The surface this nanobody covered was mostly a patch of β-sheet, where charged and nonpolar side chains lay side by side, together with the nearby C-terminal tail. It belonged to a DUF2442 domain-containing protein from Thiotrichaceae.

The target sequence was: MNSAVNTPWVKPVKVVAHKNYHLDVVMEDEREFCLDLSGLINRRQIFWRLKNSHYFKQVNIDPLGGLCWPEGEDISPEKILHYVVT

The starting nanobody was: QVQLVESGGGLVQAGGSLRLSCAVSGRDADLYPVGWFRQAPGKEREFVATIGHFLGRTLYADSVKGRFTISRDTAKNMVFLQMNSLKIEDTALYYCAVFEGYYPRPEEYLSAVLYWGQGTQVTVSS

This is the structural model for those sequences.
């Protein structure tokens, strides 16, 4: 029996785009956060498509718990909560 | 910055009702869960209630469940705490607070506070 498994990882289960490059997320442990991706989008040229609000709204959750967009943009699962608004 | 202005505190008889208001303003003020803590004389601040920004879920401390109701008017950026069946034990300074996120457990909220209001006094007399 693996009694010592105290995994802190949680995946998002819902994501919805908000104004100004923000995302609302619900985690599988029921926590909710608002994420601000404006800094990421402005710093990384690879995310140029996300500047278009219609495209930004097409965010989805991949099977590993990352955030992804149709043309291959992604945010690794472990980085998601780095973007929580503070 | 986010600014919080509480109102609606006062003196009320036990068994009575009171409604607290919190006006939330500032940059991105509409993106945060909002709620209430209270502090009675000689005691630590105690979580009372919160309402989430995204799904509108609510959470209450056991001591107020069934008597207090938190609600939010997103158009006005206002949060309300309806306090019914008030007890002498509810006497406290009530603080509006903004949280970094919605958490499913009351004990997680003290460490999640981003901004505090100055507080509004509620005094319940016999």
């Amino acid at each position: 029996m693996n009694s010592a498994v105290n995994t802190p990882w949680v995946k998002p289960v819902k994501v919805v785009a908000h104004k100004n490059y923000h995302l609302d997320v619900v985690m599988e442990d029921e926590r909710e956060f608002c994420l601000d991706l404006s800094g990421l989008i402005n710093r990384r040229q690879i995310f140029w498509r996300l500047k278009n609000s219609h495209y930004f709204k097409q965010v989805n959750i991949d099977p590993l718990g990352g955030l992804c967009w149709p043309e291959g943009e992604d945010i690794s699962p472990e980085k998601i909560l780095h973007y929580v608004v503070t | 910055q986010v600014q919080l202005v509480e109102s609606g505190g006062g003196l009320v008889q036990a068994g009575g009702s009171l409604r607290l208001s919190c006006a939330v303003s500032g940059r991105d003020a509409d993106l945060y869960p909002v709620g209430w803590f209270r502090q009675a004389p000689g005691k630590e601040r105690e979580f009372v209630a919160t309402i989430g920004h995204f799904l509108g879920r609510t959470l209450y401390a056991d001591s107020v469940k069934g008597r207090f109701t938190i609600s939010r008017d997103t158009a006005k950026n206002m949060v309300f705490l309806q306090m019914n069946s008030l007890k002498i034990e509810d006497t406290a300074l009530y603080y509006c607070a903004v949280f970094e996120g919605y958490y499913p457990r009351p004990e997680e909220y003290l460490s999640a506070v981003l901004y505090w209001g100055q507080g509004t006094q509620v005094t319940v007399s016999s």

Nothing here was measured: the structures were predicted, and each effect on binding was judged by computation from the modelled interface. Each mutant was compared with the parent sequence, meaning the best design up to that point. Residues were numbered sequentially along each chain, without an antibody scheme.

The first mutant changed R to Y at position 57, in CDR2, and Y to F at position 102, in CDR3. The arginine had formed salt bridges with target E30 and E32, while the tyrosine had lain against E32, hydrogen bonded backbone to backbone. The mutant was predicted to bind far more weakly, and no reliable pose emerged. Lost charge pairing was a plausible cause, but either edit could have contributed.

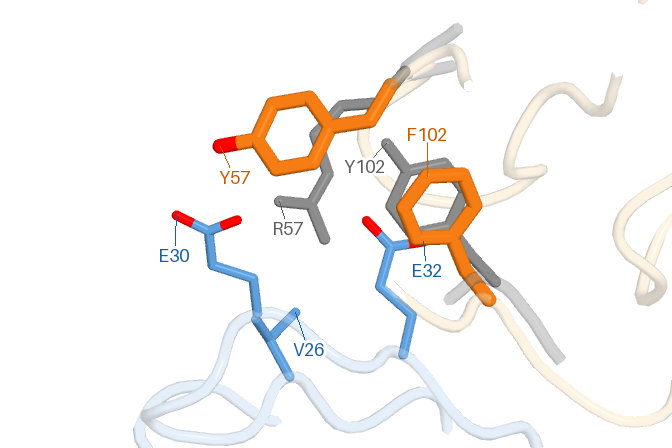
R to Y at position 57 and Y to F at position 102, with old side chains gray, new ones orange, and target V26, E30 and E32 blue. These views use one predicted model apiece and draw its polar contacts as dashes; a bond that most other predictions lack is treated as absent in the text.

Next came F to V at position 54, in CDR2, where the ring had spread across target K14, V16, D24 and V26. This was predicted to destabilize the complex greatly. Valine kept D24 and V26 and picked up target E32, but lost K14 and V16, and binder L55 and R57 lost hydrogen bonds. The shorter side chain apparently could not span the patch, and the loop settled differently.

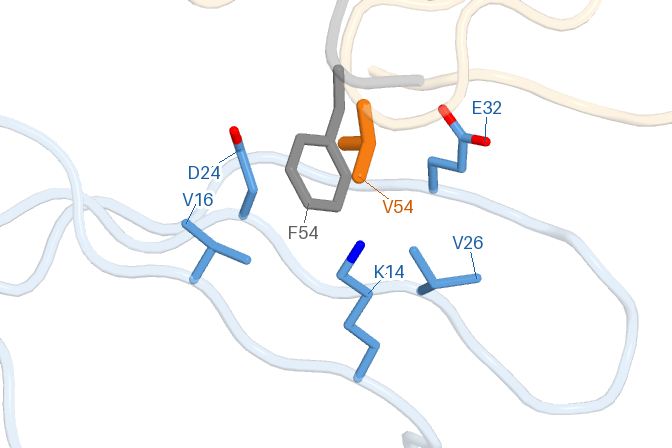
F to V at position 54, with target K14, V16, D24, V26 and E32.

That ring on the target's sheet was replaced again, by F to K at position 54. Binding was predicted to be much weaker, and the nanobody could not be placed with confidence. Lysine might have paired with target D24, but it probably made a poor cover for the valines and faced a like charge in K14.

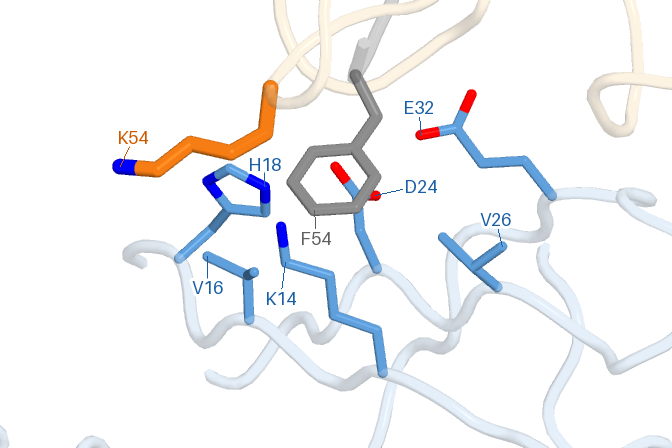
F to K at position 54, near target K14, V16, D24 and V26.

Another mutant combined L to A at position 31, in CDR1, with Y to L at position 102. The original leucine had touched target H18, H22 and C34, and the tyrosine target E32. Together the edits were predicted to destabilize the complex severely. With no trustworthy pose, their effects could not be separated.

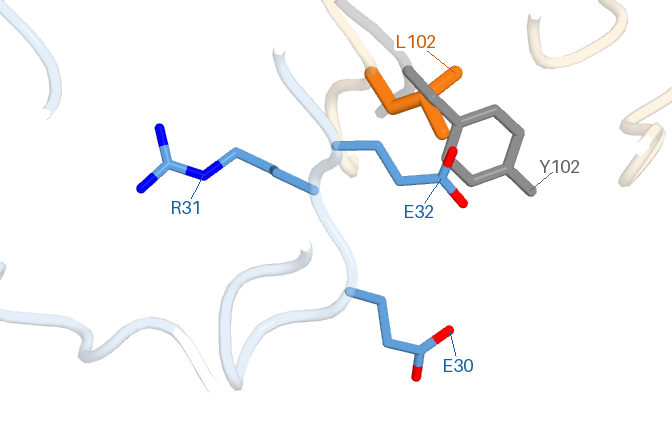
Y to L at position 102, laid onto the parent pose beside target E30, R31 and E32.

Then came Y to W at position 32, in CDR1, and S to A at position 111, in CDR3. The tyrosine had rested on V85 in the target's tail, and the serine had made no lasting contact. This mutant was predicted to bind more tightly and became the parent sequence. Tryptophan still lay against V85 and added a hydrogen bond to its backbone, while alanine made no regular contact. That suggested the larger ring suited the tail, although neither edit was tried alone.

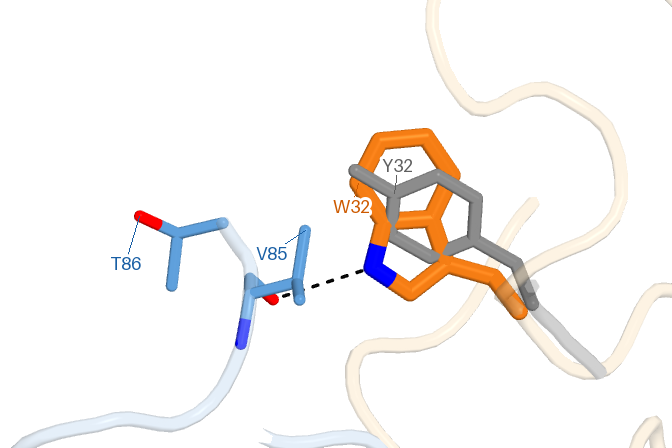
Y to W at position 32, with target V85 and T86.

On that background, R to F at position 57 was paired with Y to F at position 102. The arginine had engaged target E30 and E32, and the tyrosine E32. The prediction was for far weaker binding, with no dependable pose. Phenylalanine offered the glutamates no countercharge, though the missing hydroxyl at position 102 may also have mattered.

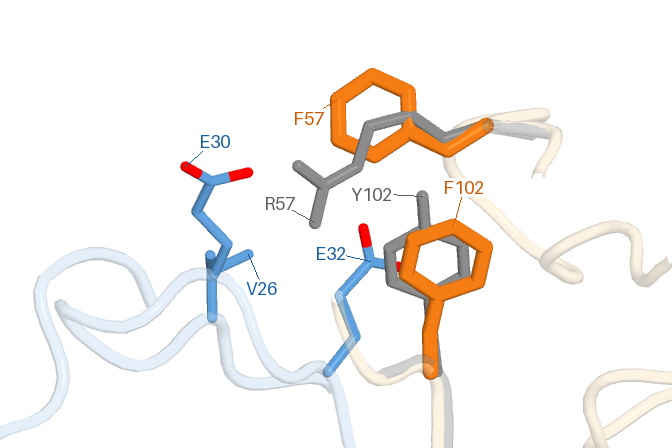
R to F at position 57 and Y to F at position 102, laid onto the parent pose near target V26, E30 and E32.

The next edits were F to L at position 54 and Y to N at position 103. The phenylalanine had covered the patch around target V16 and V26, and the CDR3 tyrosine had leaned on target R31 and F33. The pair was predicted to destabilize the complex strongly. The pose was uncertain, perhaps because two loops each gave up a broad aromatic face.

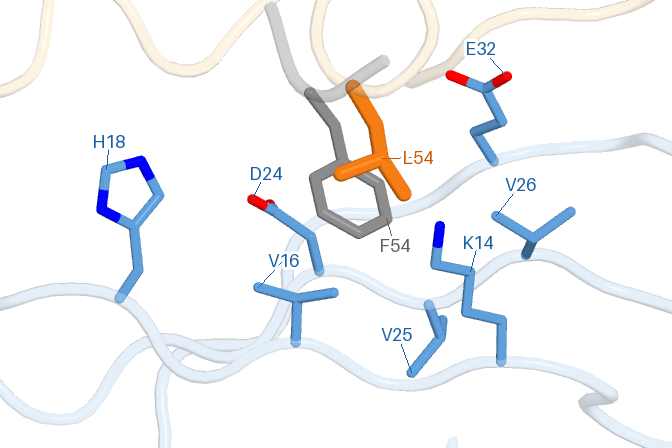
F to L at position 54, among target K14, V16, D24 and V26.

Y to L at position 102 was then tried alone, replacing the ring that lay along target E32. The mutant was predicted to bind much more weakly and had no convincing pose. Leucine could in principle have made the same backbone hydrogen bond, so the tyrosine side chain itself seemed important, possibly for holding that backbone in place.

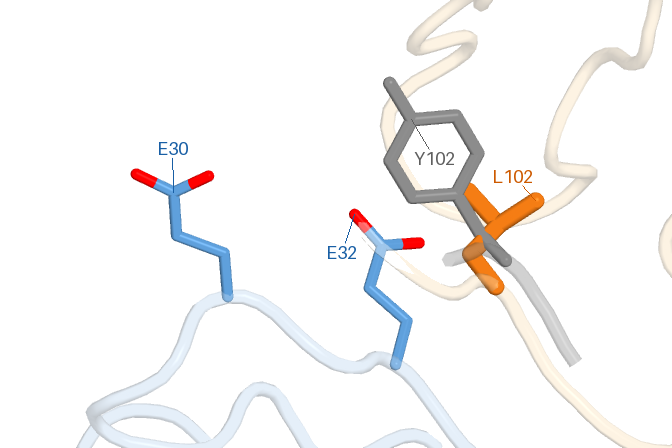
Y to L at position 102, with target E30 and E32.

Another pairing was L to I at position 31 with G to F at position 101, in CDR3. In this parent sequence the leucine touched target H22, C34 and V85, while the glycine only grazed target E32 and F33. A large destabilization was predicted. Isoleucine traded H22 for H18, and phenylalanine reached target A4, R31 and F33. However, binder Y103 lost F33, H53 lost E32, and W32 lost its hydrogen bond to the tail. The added bulk may have displaced better contacts than it made.

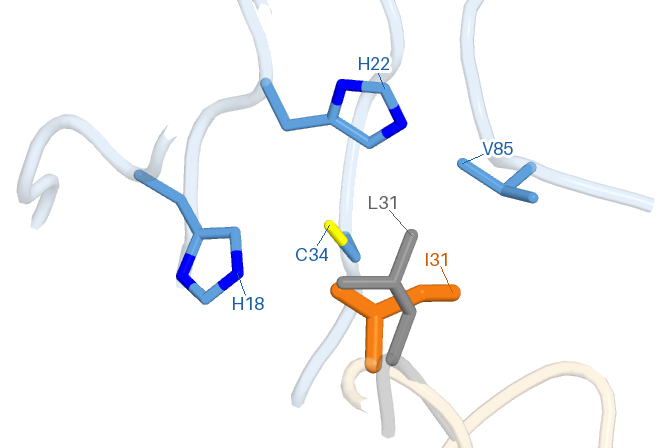
L to I at position 31, with target H18, H22, C34 and V85.

L to R at position 31 replaced the same leucine, on target H22, C34 and V85. Predicted binding was essentially unchanged, and the parent sequence stayed. Arginine formed a salt bridge with target D24 and a hydrogen bond with H18, and binder R27 and D28 gained hydrogen bonds to target T86 and H22. Binder W32 lost its bond to V85, which may have offset those gains.

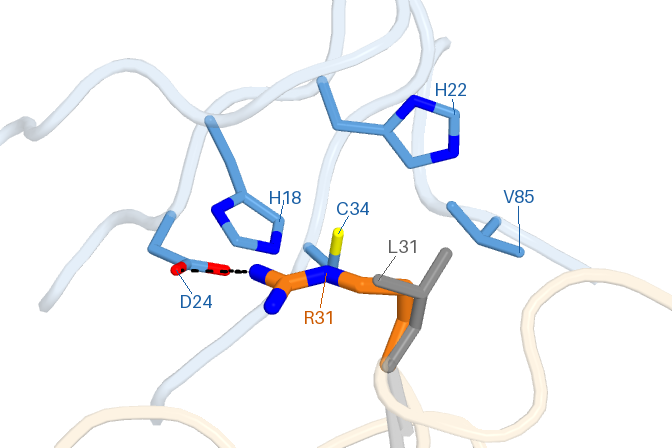
L to R at position 31, with target H18, H22, D24, C34 and V85.

L to S at position 31 again removed the leucine from target H22, C34 and V85. This edit was predicted to stabilize the complex and was carried forward. Serine touched only C34, but binder D28 now hydrogen bonded to H22 and pressed against V85. The small side chain probably let its neighbour settle in without disturbing binder W32.

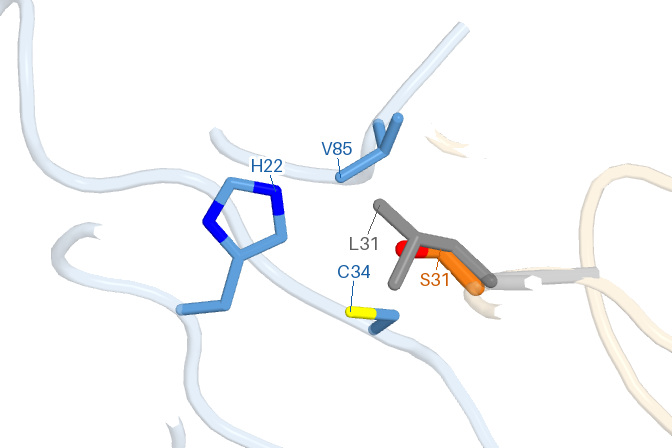
L to S at position 31, with target H22, C34 and V85.

Y to V at position 103 exchanged the ring resting on target R31 and F33. Far weaker binding was predicted, and the nanobody found no clear position. A short, branched valine was presumably unable to match the flat surface that tyrosine offered an arginine and another ring.

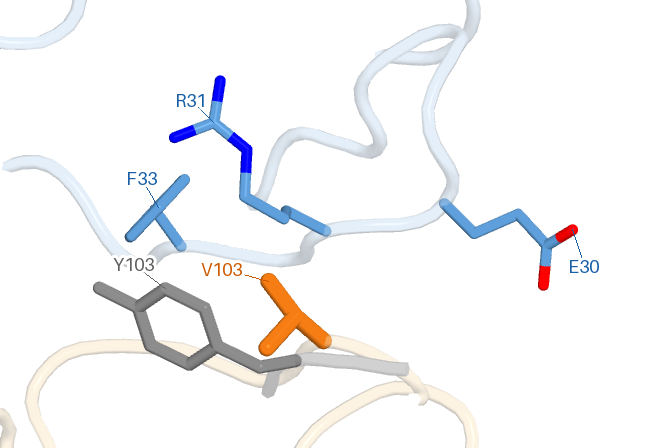
Y to V at position 103, laid onto the parent pose by target E30, R31 and F33.

F to L at position 54 returned with Y to L at position 115, in CDR3. The phenylalanine had spanned target K14, V16, D24 and V26, whereas the tyrosine had merely brushed target T86. The mutant was predicted to bind far more weakly. Binder L54 kept only D24, L115 had no persistent contact, and L55 lost its backbone bond to target E32. The contacts pointed toward position 54, without isolating it.

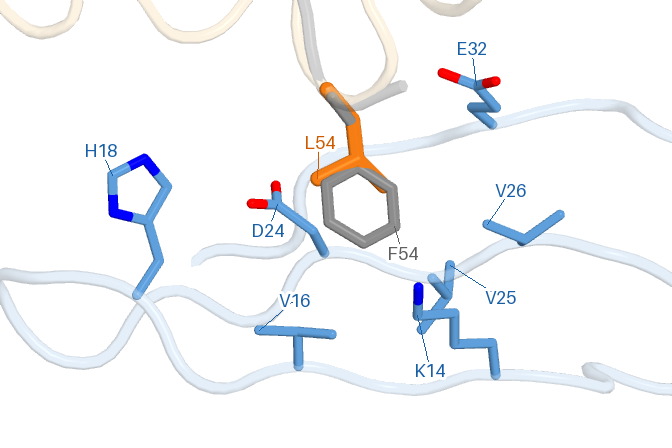
F to L at position 54, beside target K14, V16, D24, V26 and E32.

S to W at position 31 came with Y to N at position 102. The serine had touched target C34, and the tyrosine target E32. These edits were predicted to destabilize the complex sharply, leaving the pose unresolved. Crowding in CDR1 and loss of the CDR3 ring were both possible causes.

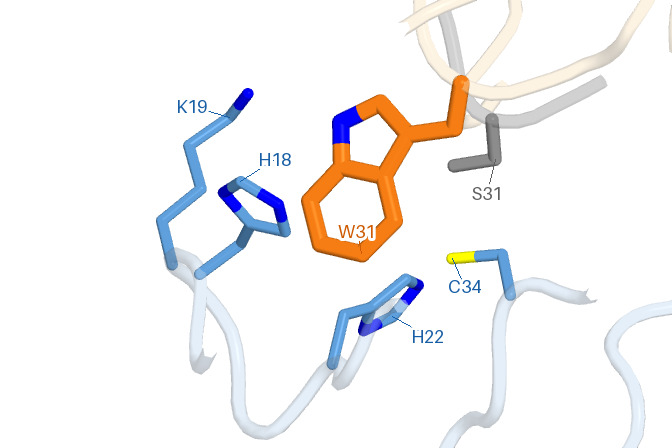
S to W at position 31, laid onto the parent pose near target H18, K19, H22 and C34.

G to A at position 101 added a methyl group where glycine had skimmed target E32 and F33. The mutant was predicted to bind more weakly. Alanine touched F33, and binder Y103 lost that contact, just as it had with phenylalanine here. Even a small side chain seemed to compete for the tyrosine's space.

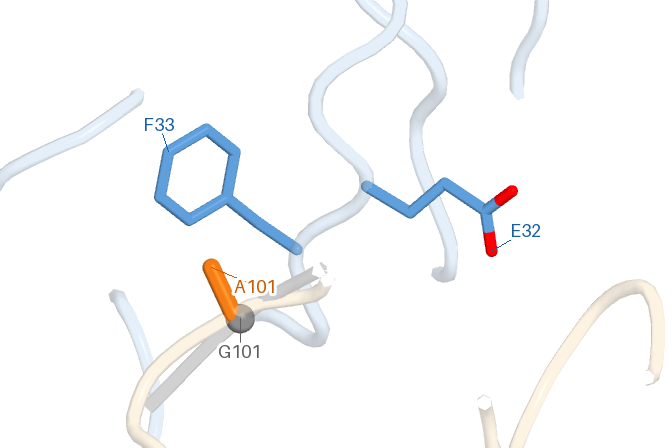
G to A at position 101, with target E32 and F33.

F to I at position 54 was combined with G to R at position 101. The ring had covered target V16 and V26 and their neighbours, and the glycine had lightly met target E32 and F33. Predicted binding fell steeply. There was no credible pose to interpret, but other single edits at both positions had already been unfavorable.

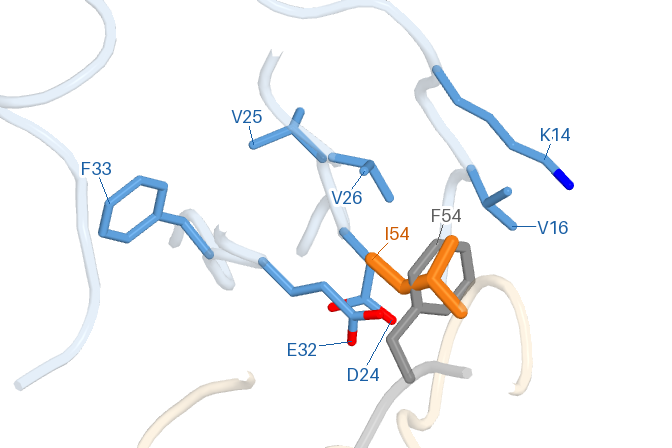
F to I at position 54, near target K14, V16, D24 and V26.

Within CDR2, L to K at position 55 accompanied R to K at position 57. The leucine had contacted target V26 and E32, and the arginine had paired with E30 and E32. The complex was predicted to be much less stable. Binder K55 sat near the like charge of target K14, and K57 hardly reached the glutamates. Repulsion probably contributed, and lysine seemed a poor substitute for arginine's broad hydrogen-bonding group.

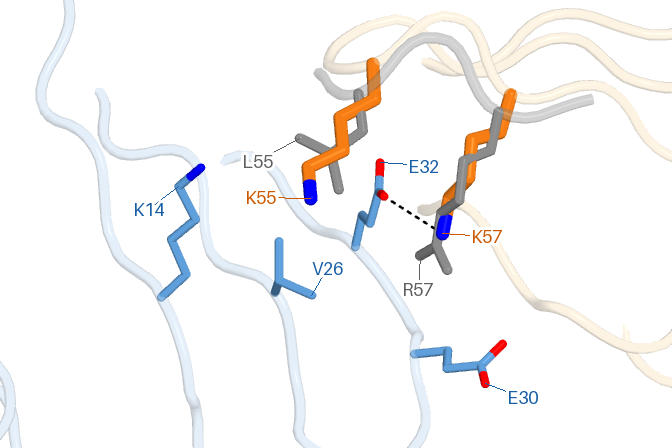
L to K at position 55 and R to K at position 57, with target K14, V26, E30 and E32.

F to V at position 54 was then joined by Y to F at position 103. The old rings had lain on the target's valine patch and on its R31 and F33, respectively. This mutant was predicted to bind much more weakly, without a well-defined pose. The valine edit alone had been very costly, so little could be learned about the tyrosine's hydroxyl.

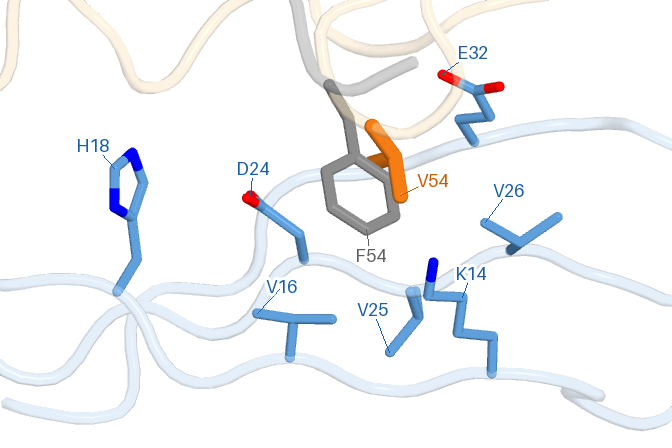
F to V at position 54, among target K14, V16, D24 and V26.

Another mutant carried D to N at position 28, in CDR1, and E to R at position 100, in CDR3. The aspartate had bonded to target H22 and touched V85, while the glutamate had only glanced off target F33 and V84. It was predicted to bind more tightly, and both edits were kept. Asparagine preserved the aspartate's contacts. Arginine lay against F33 and V84 and hydrogen bonded to the backbone of target L81. Its long chain and donor-rich tip plausibly suited that spot, though neither edit was isolated.

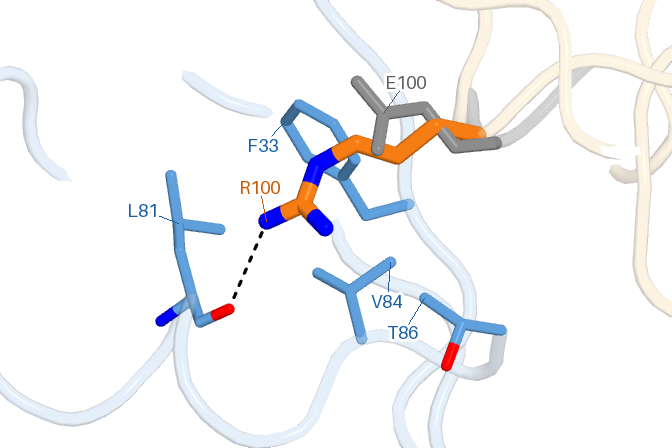
E to R at position 100, with target F33, L81, V84 and T86.

That mutant was the best design overall, with a confidently modelled interface, and it was predicted to bind far more tightly than the start. Its new residues were N28, S31, W32, R100 and A111.

Its sequence was: QVQLVESGGGLVQAGGSLRLSCAVSGRNADSWPVGWFRQAPGKEREFVATIGHFLGRTLYADSVKGRFTISRDTAKNMVFLQMNSLKIEDTALYYCAVFRGYYPRPEEYLAAVLYWGQGTQVTVSS

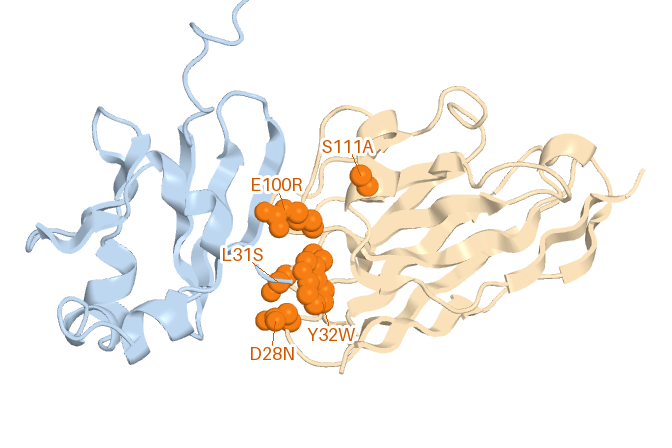
The whole final complex, with the target pale blue, the binder pale orange, and side chains that differed from the start as orange spheres.

So what did this target want? The predictions favored aromatic side chains on its sheet: binder F54 across target K14, V16, D24 and V26, Y102 along target E32, and Y103 on target R31 and F33. They also favored keeping a nonpolar L55 and an arginine at position 57 facing target E30 and E32, although those were edited only in combination. Binder H53, bonded to target D24, was never varied.

The predicted gains came around the target's tail, with a small serine at binder position 31 and, each as part of a pair of edits, tryptophan at 32 and arginine at 100, both combining packing with a hydrogen bond to the target's backbone. The predictions argued against trading the central rings for nonaromatic side chains, putting a positive charge beside target K14, or filling the space left by binder G101.